# Mutations at a proline-rich cupin surface: a round-by-round note on a 76-residue minibinder

## The chemical problem

The target was a cupin type-2 domain-containing protein. The surface addressed here is rich in proline: Pro15 and Pro46 lie in loops on one side, and Pro122, Pro126 and Pro127 lie near the C-terminal end, beside Trp128. Ile112, Leu47, Ala17 and Met19 add further apolar area, while Thr12, Thr14, Asn16, Ser44 and His48 bring polar groups. Prolines offer flat, greasy surface but no backbone N–H to donate. A binder must therefore cover apolar patches closely while still satisfying the polar groups scattered between them.

Structures and outcomes alike were computed, not measured: models of each interface were generated, and the effect on binding was predicted by scoring them. Whether any of these designs binds in reality is unknown.

Target sequence: MPVIRSTEARVTETPNAVMTTYASPTQGGTDTVLWRVDMPPAVSGPLHAIDTEQIWTVIAGALTVTIDNDQSTATAGDTLILPANTPRQLHSHPESGFSAIATSPTPSHAYIPASDPKSQSPQTTPPWIA

Starting binder sequence: QKSIEEAFDFFDNFVFNNDSEEEFEKNKKEIYKVLFYIFNFFQEKAGKKLSKKESYIRSLFYRYVEKRDLYYLFYV

The two are predicted to dock like this:
Amino acid sequence: MPVIRSTEARVTETPNAVMTTYASPTQGGTDTVLWRVDMPPAVSGPLHAIDTEQIWTVIAGALTVTIDNDQSTATAGDTLILPANTPRQLHSHPESGFSAIATSPTPSHAYIPASDPKSQSPQTTPPWIA
Amino acid sequence: QKSIEEAFDFFDNFVFNNDSEEEFEKNKKEIYKVLFYIFNFFQEKAGKKLSKKESYIRSLFYRYVEKRDLYYLFYV
């Protein structure tokens, strides 16, 4: 049984968030990825989609998720199920931001949904899932 | 706080005159902020007519993002 030490965690930073990967195919040889998301206060991330389901459990603060113009808010202790191939936008709480632990099966690919072909991204595996 | 025109000019100049591995790593945080500002601008313009400069910058933006493998910035 491998133990992945906290000092081995891979960190990926974007303008919106810090993702910390605890286990993945390249980090412990698992088909299920486990990572942490930390988002500073008052940030709205971009609209995006993932081709696999994700489960997010909020461990601090709060976030609101927008899907199809509907919003759902989760606070510490709550669990979100983010459906596959469903565009979503994440909004961190204006005062607290949020932290969450997330999991997904692999392989998994993210993309930016768009009606304009020049704006459409390829489907690629985010570094924090790889 | 930069105007969108200043962001376009900075980005265009950086891509053509300063884009090396060394300059990218040295200026990474500023480059990411500019990329996100440009991305958000074009997300707000979705379905709307673009000027010639806007169309040029959008094309350059996506080519650069692909070249540098930076699509992941927009997945969170």

In the starting model, the binder used helix 2 (Tyr32, Phe36, Phe39), helix 4 (Tyr71 to Phe74) and its last two residues, Tyr75 and Val76. Helix 2 lay over target residues Pro15, Asn16, Pro46 and Ile112. Helix 4 and the C-terminus covered the strands and the Pro126–Trp128 segment. Each round below was compared with the baseline, meaning the best design up to that point.

## Round 1: p.Asn40Met

Asn40 sits on binder helix 2 and had no steady contact with the target. When p.Asn40Met was introduced into the starting design, predicted binding to the target was greatly improved, and the mutation was carried into the baseline. Met40 now rested against target Gly45 and Pro46. Nearby, the side chain of binder Gln43 gained a hydrogen bond to the backbone of target Leu47. The likely reason is that a long, apolar side chain could cover the proline loop, which a short, polar one had left open.

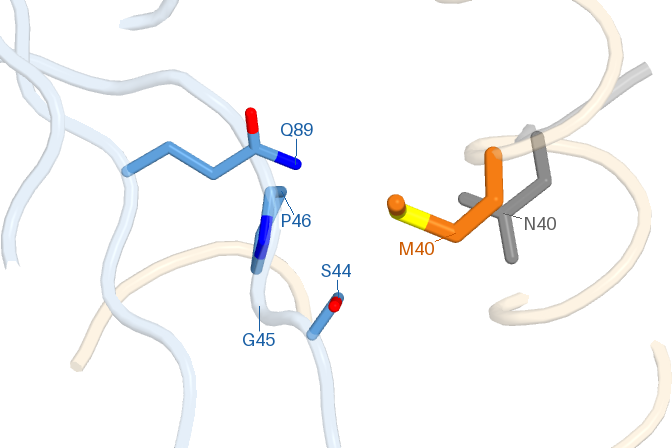
Close-up of p.Asn40Met near target residues Ser44, Gly45, Pro46 and Gln89, with the old side chain in gray, the new one in orange and the target in blue. These views use one predicted model apiece and draw its polar contacts as dashes; the text follows the consensus of the predictions, so the two can differ.

## Round 2: p.Tyr72Trp

Tyr72, on binder helix 4, lay against target Thr12, Thr14, Pro127 and Trp128. With p.Tyr72Trp introduced into the binder, binding to the target was predicted to stay about the same, so the baseline kept Tyr72. Trp72 still met Thr12, Thr14 and Pro127 but no longer Trp128. One large aromatic ring probably substituted for another with little net change.

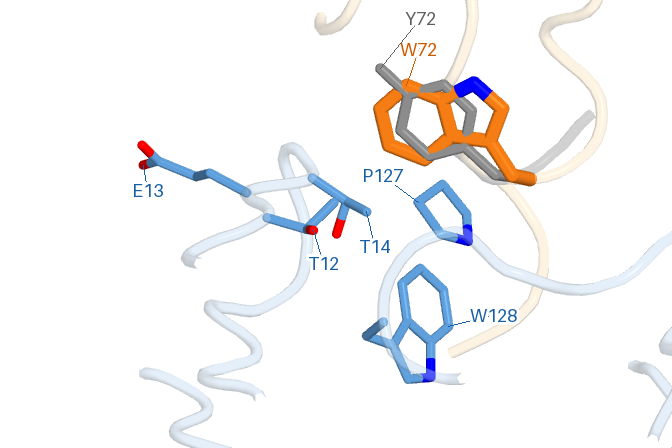
Close-up of p.Tyr72Trp near target residues Thr12, Glu13, Thr14, Pro127 and Trp128.

## Round 3: p.Phe36Val

Phe36, on binder helix 2, touched target Pro15, Asn16 and Pro46. The p.Phe36Val variant, modelled in complex with the target, was seemingly a stronger binder, and Val36 joined the baseline. The new side chain itself kept only Pro15. Around it, binder Lys33 gained contact with Pro15, Met40 with Ser44, and Phe74 with Pro46. The smaller residue may have let its neighbors settle closer, but the contacts do not clearly account for the gain.

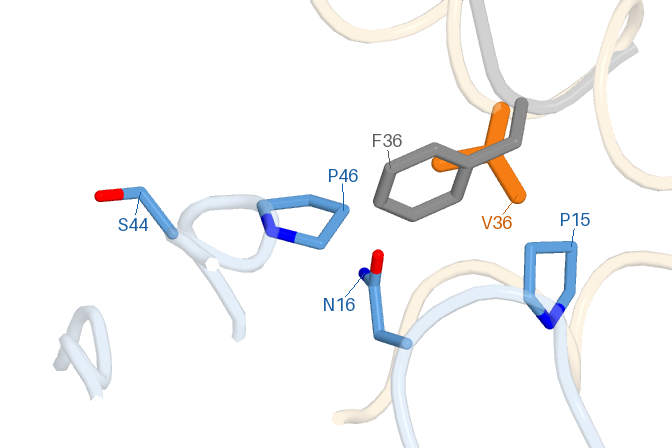
Close-up of p.Phe36Val near target residues Pro15, Asn16, Ser44 and Pro46.

## Round 4: p.Gln43Met

Gln43, on binder helix 2, lay against target Pro46 and Leu47, and its side chain hydrogen-bonded to the backbone of Leu47. For binding to the target, p.Gln43Met was predicted to be severely harmful, and the baseline retained Gln43. Met43 made only a marginal contact with Ile112 and lost both former neighbors. The probable cause is that methionine cannot replace the amide's hydrogen bond, so a polar backbone group lost its partner.

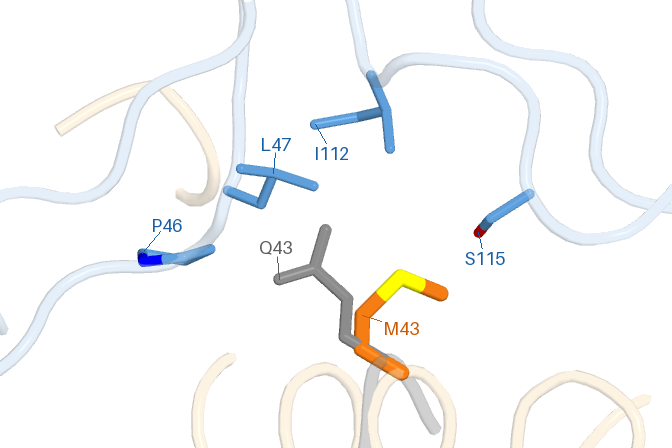
Close-up of p.Gln43Met near target residues Pro46, Leu47, Ile112 and Ser115.

## Round 5: p.Lys33Arg/p.Phe39Leu

Both residues are on binder helix 2. Lys33 touched target Pro15, and Phe39 touched Pro46 and Ile112. Predicted binding affinity following p.Lys33Arg/p.Phe39Leu turned out higher, and both mutations entered the baseline. Arg33 and Leu39 kept the same target contacts as their predecessors. Elsewhere, Val36 gained Pro46, Tyr72 regained Trp128 and Phe74 regained Ile112. Leucine's smaller apolar side chain may have suited the space, but the two changes came together and their shares cannot be separated.

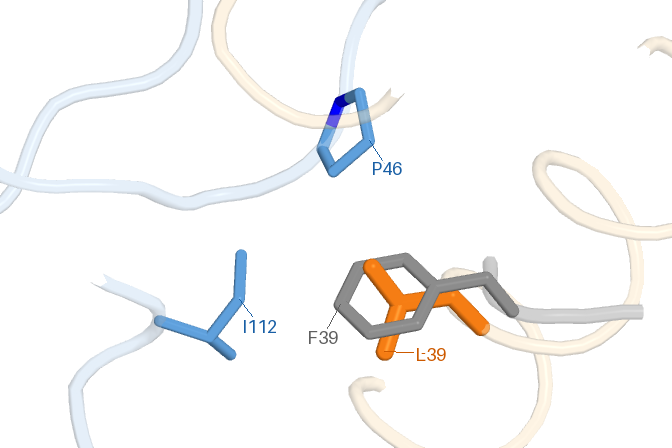
Close-up of p.Phe39Leu, from the double mutant, near target residues Pro46 and Ile112.

## Round 6: p.Val76Leu

Val76, the last residue of the binder, lay against target Ala17, Met19 and Trp128, while its backbone hydrogen-bonded to Asn16. When p.Val76Leu was introduced into the baseline, predicted binding was left essentially unchanged, and Val76 stayed. Leu76 moved to a different set of neighbors, Met39, Trp56 and Leu90, with its backbone now bonded to His48. One apolar environment and one backbone hydrogen bond appear to have been exchanged for another.

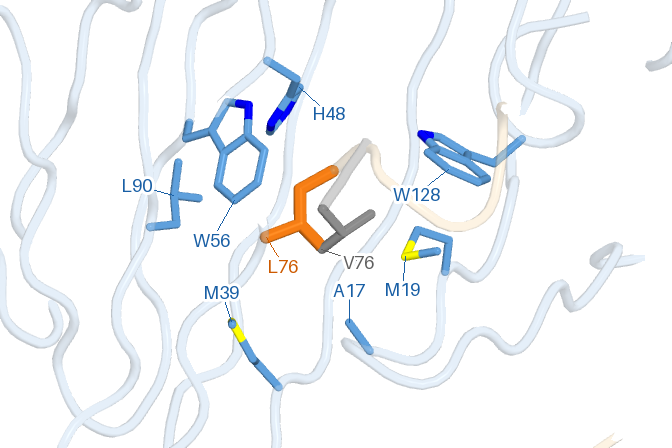
Close-up of p.Val76Leu near target residues Ala17, Met19, Met39, His48, Trp56, Leu90 and Trp128.

## Round 7: p.Tyr72Met/p.Phe74Val

These helix 4 residues covered separate patches: Tyr72 met target Thr12, Thr14, Pro127 and Trp128, and Phe74 met Pro46 and Ile112. With p.Tyr72Met/p.Phe74Val introduced into the binder, binding to the target was predicted to weaken greatly, and the baseline stood. Met72 held only Pro127, and Val74 grazed Pro46 and Ile112. Losing two aromatic rings at once probably uncovered apolar surface, though the pair does not show which loss mattered more.

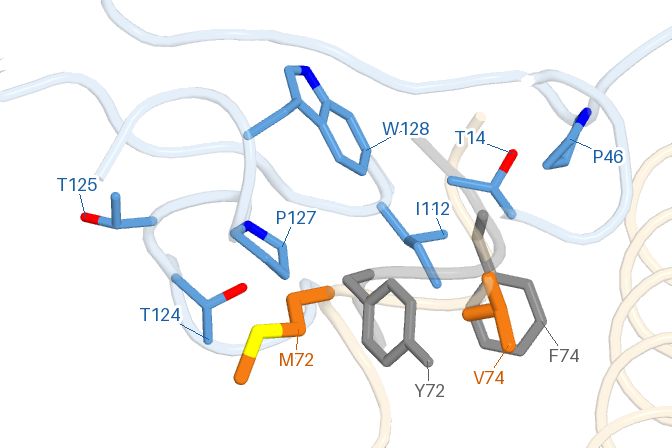
Close-up of p.Tyr72Met/p.Phe74Val near target residues Thr14, Pro46, Ile112, Thr124, Thr125, Pro127 and Trp128.

## Round 8: p.Arg33Lys/p.Val36Asn

On binder helix 2, Arg33 touched target Pro15, and Val36 touched Pro15 and Pro46. The p.Arg33Lys/p.Val36Asn variant, modelled in complex with the target, was seemingly a weaker binder, so neither change was kept. Asn36 held both prolines and added a hydrogen bond to Asn16, but Lys33 had only slight contact with Pro15. Binder Tyr72 also lost Thr14 and Trp128. Placing a polar amide against prolines may have cost more than its hydrogen bond returned, but the lysine could have contributed too.

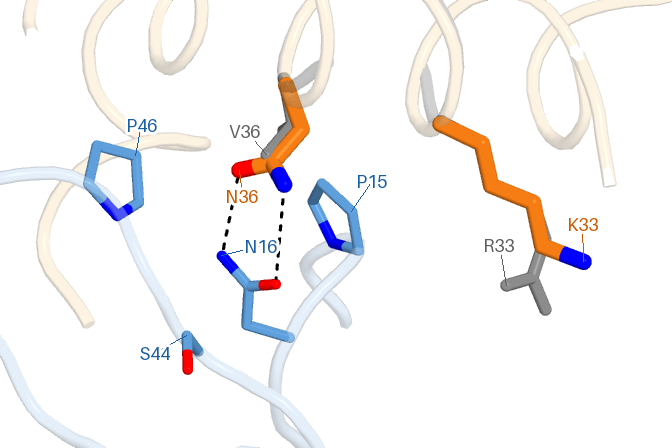
Close-up of p.Arg33Lys/p.Val36Asn near target residues Pro15, Asn16, Ser44 and Pro46.

## Round 9: p.Met40Asn

This mutation restored the starting residue at position 40, now within the later baseline, where Met40 covered target Ser44, Gly45 and Pro46. For binding to the target, p.Met40Asn was predicted to be harmful, and Met40 remained. Asn40 made only faint contact with Ser44 and Pro46, while Val36 lost Pro46 and Leu39 lost Ile112. Asparagine is probably too short and polar to cover this loop.

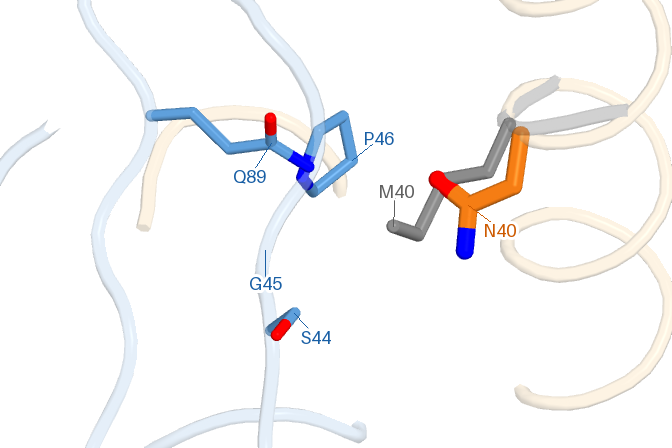
Close-up of p.Met40Asn near target residues Ser44, Gly45, Pro46 and Gln89.

## Round 10: p.Tyr32Phe

Tyr32, on binder helix 2, lay against target Pro15. Predicted binding affinity following p.Tyr32Phe turned out about the same, and the baseline kept Tyr32. Phe32 held the same proline. The tyrosine hydroxyl, the only group removed, probably contributes little here.

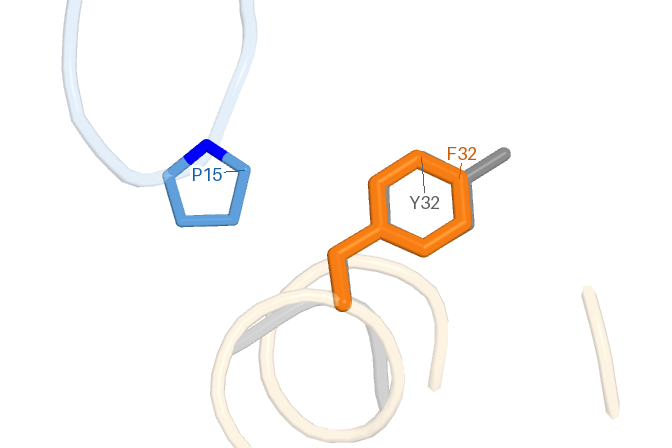
Close-up of p.Tyr32Phe near target residue Pro15.

## Round 11: p.Tyr32Trp/p.Val76Phe

Tyr32 again contacted target Pro15, while Val76 met Ala17, Met19 and Trp128 and made its backbone hydrogen bond to Asn16. When p.Tyr32Trp/p.Val76Phe was introduced into the baseline, predicted binding to the target was weakened, and both mutations were dropped. Trp32 stayed on Pro15. Phe76 shifted to Asn16, Ala17, Met39, Gly45 and Pro46, without the backbone bond to Asn16, and Tyr75 lost its own backbone bond to His48. The bulk of Phe76 may have displaced the binder's end, but the paired change leaves this unproven.

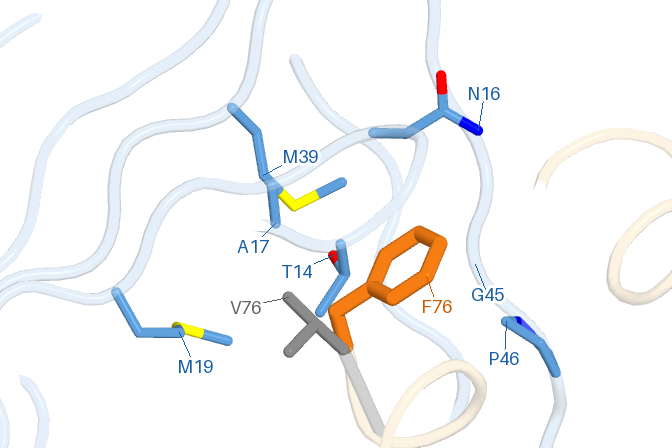
Close-up of p.Val76Phe, from the double mutant, near target residues Thr14, Asn16, Ala17, Met19, Met39, Gly45 and Pro46.

## Round 12: p.Met40Thr

Met40 still covered target Ser44, Gly45 and Pro46. With p.Met40Thr introduced into the binder, binding to the target was predicted to weaken, and Met40 was retained. Thr40 only just reached Pro46, and binder Arg33 lost Pro15. As with asparagine, the side chain was probably too short to cover the loop.

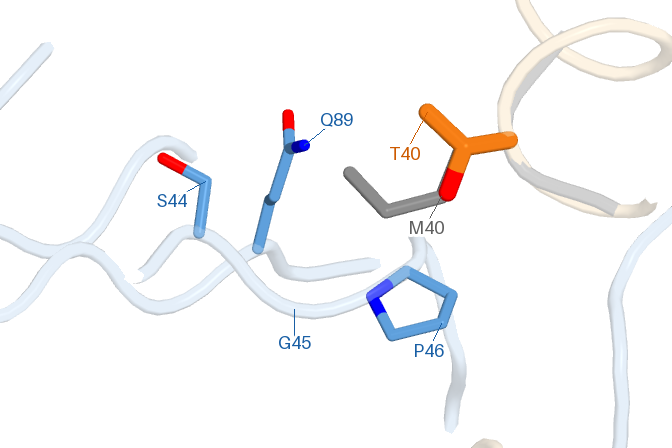
Close-up of p.Met40Thr near target residues Ser44, Gly45, Pro46 and Gln89.

## Round 13: p.Val36Ala/p.Phe74His

Val36 touched target Pro15 and Pro46, and Phe74 touched Pro46 and Ile112. The p.Val36Ala/p.Phe74His variant, modelled in complex with the target, was seemingly a far weaker binder, and the baseline was unchanged. Neither new side chain could be placed reliably, so the contacts offer no firm explanation. Alanine is smaller and histidine more polar than the residue each replaced, and either change could have reduced apolar cover.

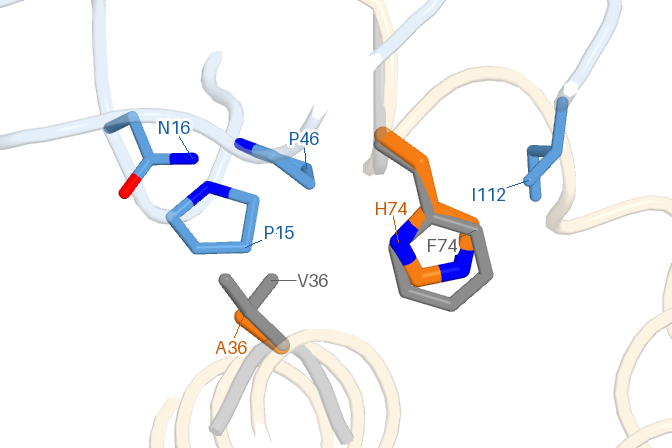
Close-up of p.Val36Ala/p.Phe74His near target residues Pro15, Asn16, Pro46 and Ile112.

## Round 14: p.Tyr32Gln

Tyr32 lay against target Pro15, as before. For binding to the target, p.Tyr32Gln was predicted to be inconsequential, and Tyr32 stayed in the baseline. Gln32 kept Pro15, although binder Tyr75 lost Pro126. The contact with Pro15 apparently does not depend on an aromatic ring.

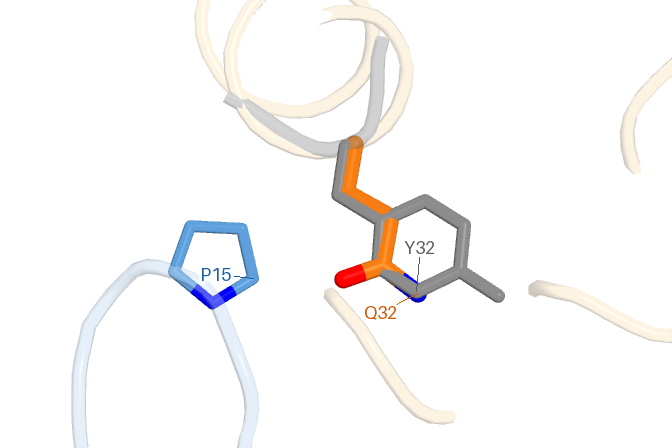
Close-up of p.Tyr32Gln near target residue Pro15.

## Round 15: p.Arg33Glu/p.Phe74Tyr

Arg33 touched target Pro15, and Phe74 touched Pro46 and Ile112. Predicted binding affinity following p.Arg33Glu/p.Phe74Tyr turned out far lower, and neither mutation was adopted. Glu33 scarcely met Pro15, whereas Tyr74 kept both of its contacts. Val76 lost its backbone hydrogen bond to Asn16. The reversed charge at position 33 or the added hydroxyl at position 74 might be responsible, and the pair cannot distinguish them.

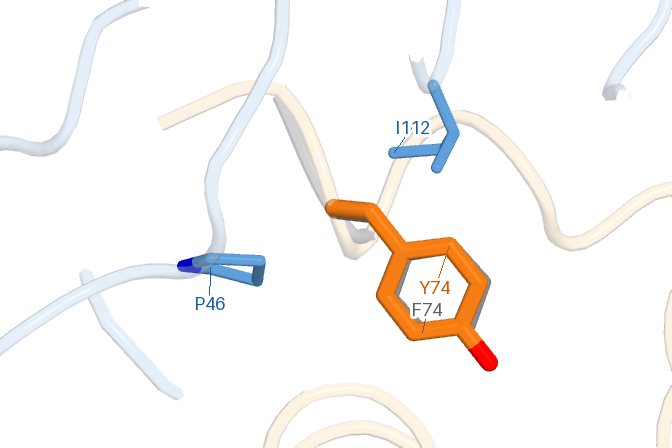
Close-up of p.Phe74Tyr, from the double mutant, near target residues Pro46 and Ile112.

## Round 16: p.Tyr72Trp

The substitution from round 2 was tried again in the later baseline, where Tyr72 met target Thr12, Thr14, Pro127 and Trp128. When p.Tyr72Trp was introduced, predicted binding was again left essentially unchanged, and Tyr72 stayed. Trp72 held Thr12, Thr14 and Pro127 but not Trp128. Either large aromatic ring seems able to serve here.

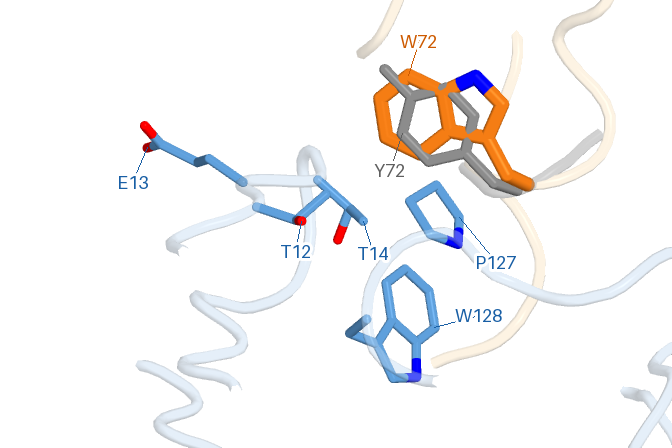
Close-up of p.Tyr72Trp in the later baseline near target residues Thr12, Glu13, Thr14, Pro127 and Trp128.

## The resulting design

The best design overall was the baseline set in round 5, carrying p.Lys33Arg/p.Phe36Val/p.Phe39Leu/p.Asn40Met. It was predicted to bind far better than the starting design.

Final binder sequence: QKSIEEAFDFFDNFVFNNDSEEEFEKNKKEIYRVLVYILMFFQEKAGKKLSKKESYIRSLFYRYVEKRDLYYLFYV

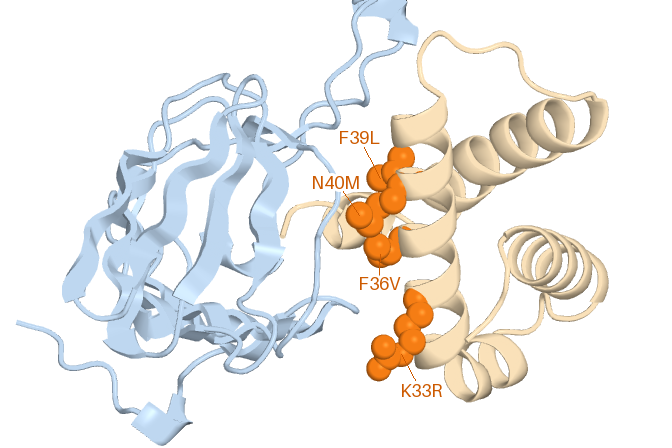
The whole final complex, with the target in pale blue, the binder in pale orange and the side chains that differ from the start as orange spheres.

## What this target wants from a binder

The predictions favor a binder that covers the prolines with well-sized apolar side chains and keeps a few specific hydrogen bonds. The clearest lesson is at position 40, facing target Ser44, Gly45 and Pro46: long, apolar methionine was favored, and both asparagine and threonine fell short. At position 43, glutamine was strongly favored over methionine, consistent with its side-chain hydrogen bond to the backbone of Leu47.

Position 74, over Pro46 and Ile112, appears to want phenylalanine. Valine, histidine and tyrosine all accompanied large predicted losses, but always alongside a second mutation. Position 72 accepted tyrosine or tryptophan against Thr12, Thr14 and Pro127; methionine failed only as part of a pair.

On helix 2, valine was favored over phenylalanine at position 36, while asparagine and alanine remain doubtful because each was tested with a partner. Leucine at 39 and arginine at 33 arrived together, so neither has been shown to help alone. Position 32 was tolerant: tyrosine, phenylalanine and glutamine all kept Pro15. At the C-terminus, valine and leucine were equivalent, and phenylalanine was doubtful.

The predictions therefore advise against short or polar side chains over the Pro46 loop, against giving up the hydrogen bond to Leu47, and, more tentatively, against replacing Phe74.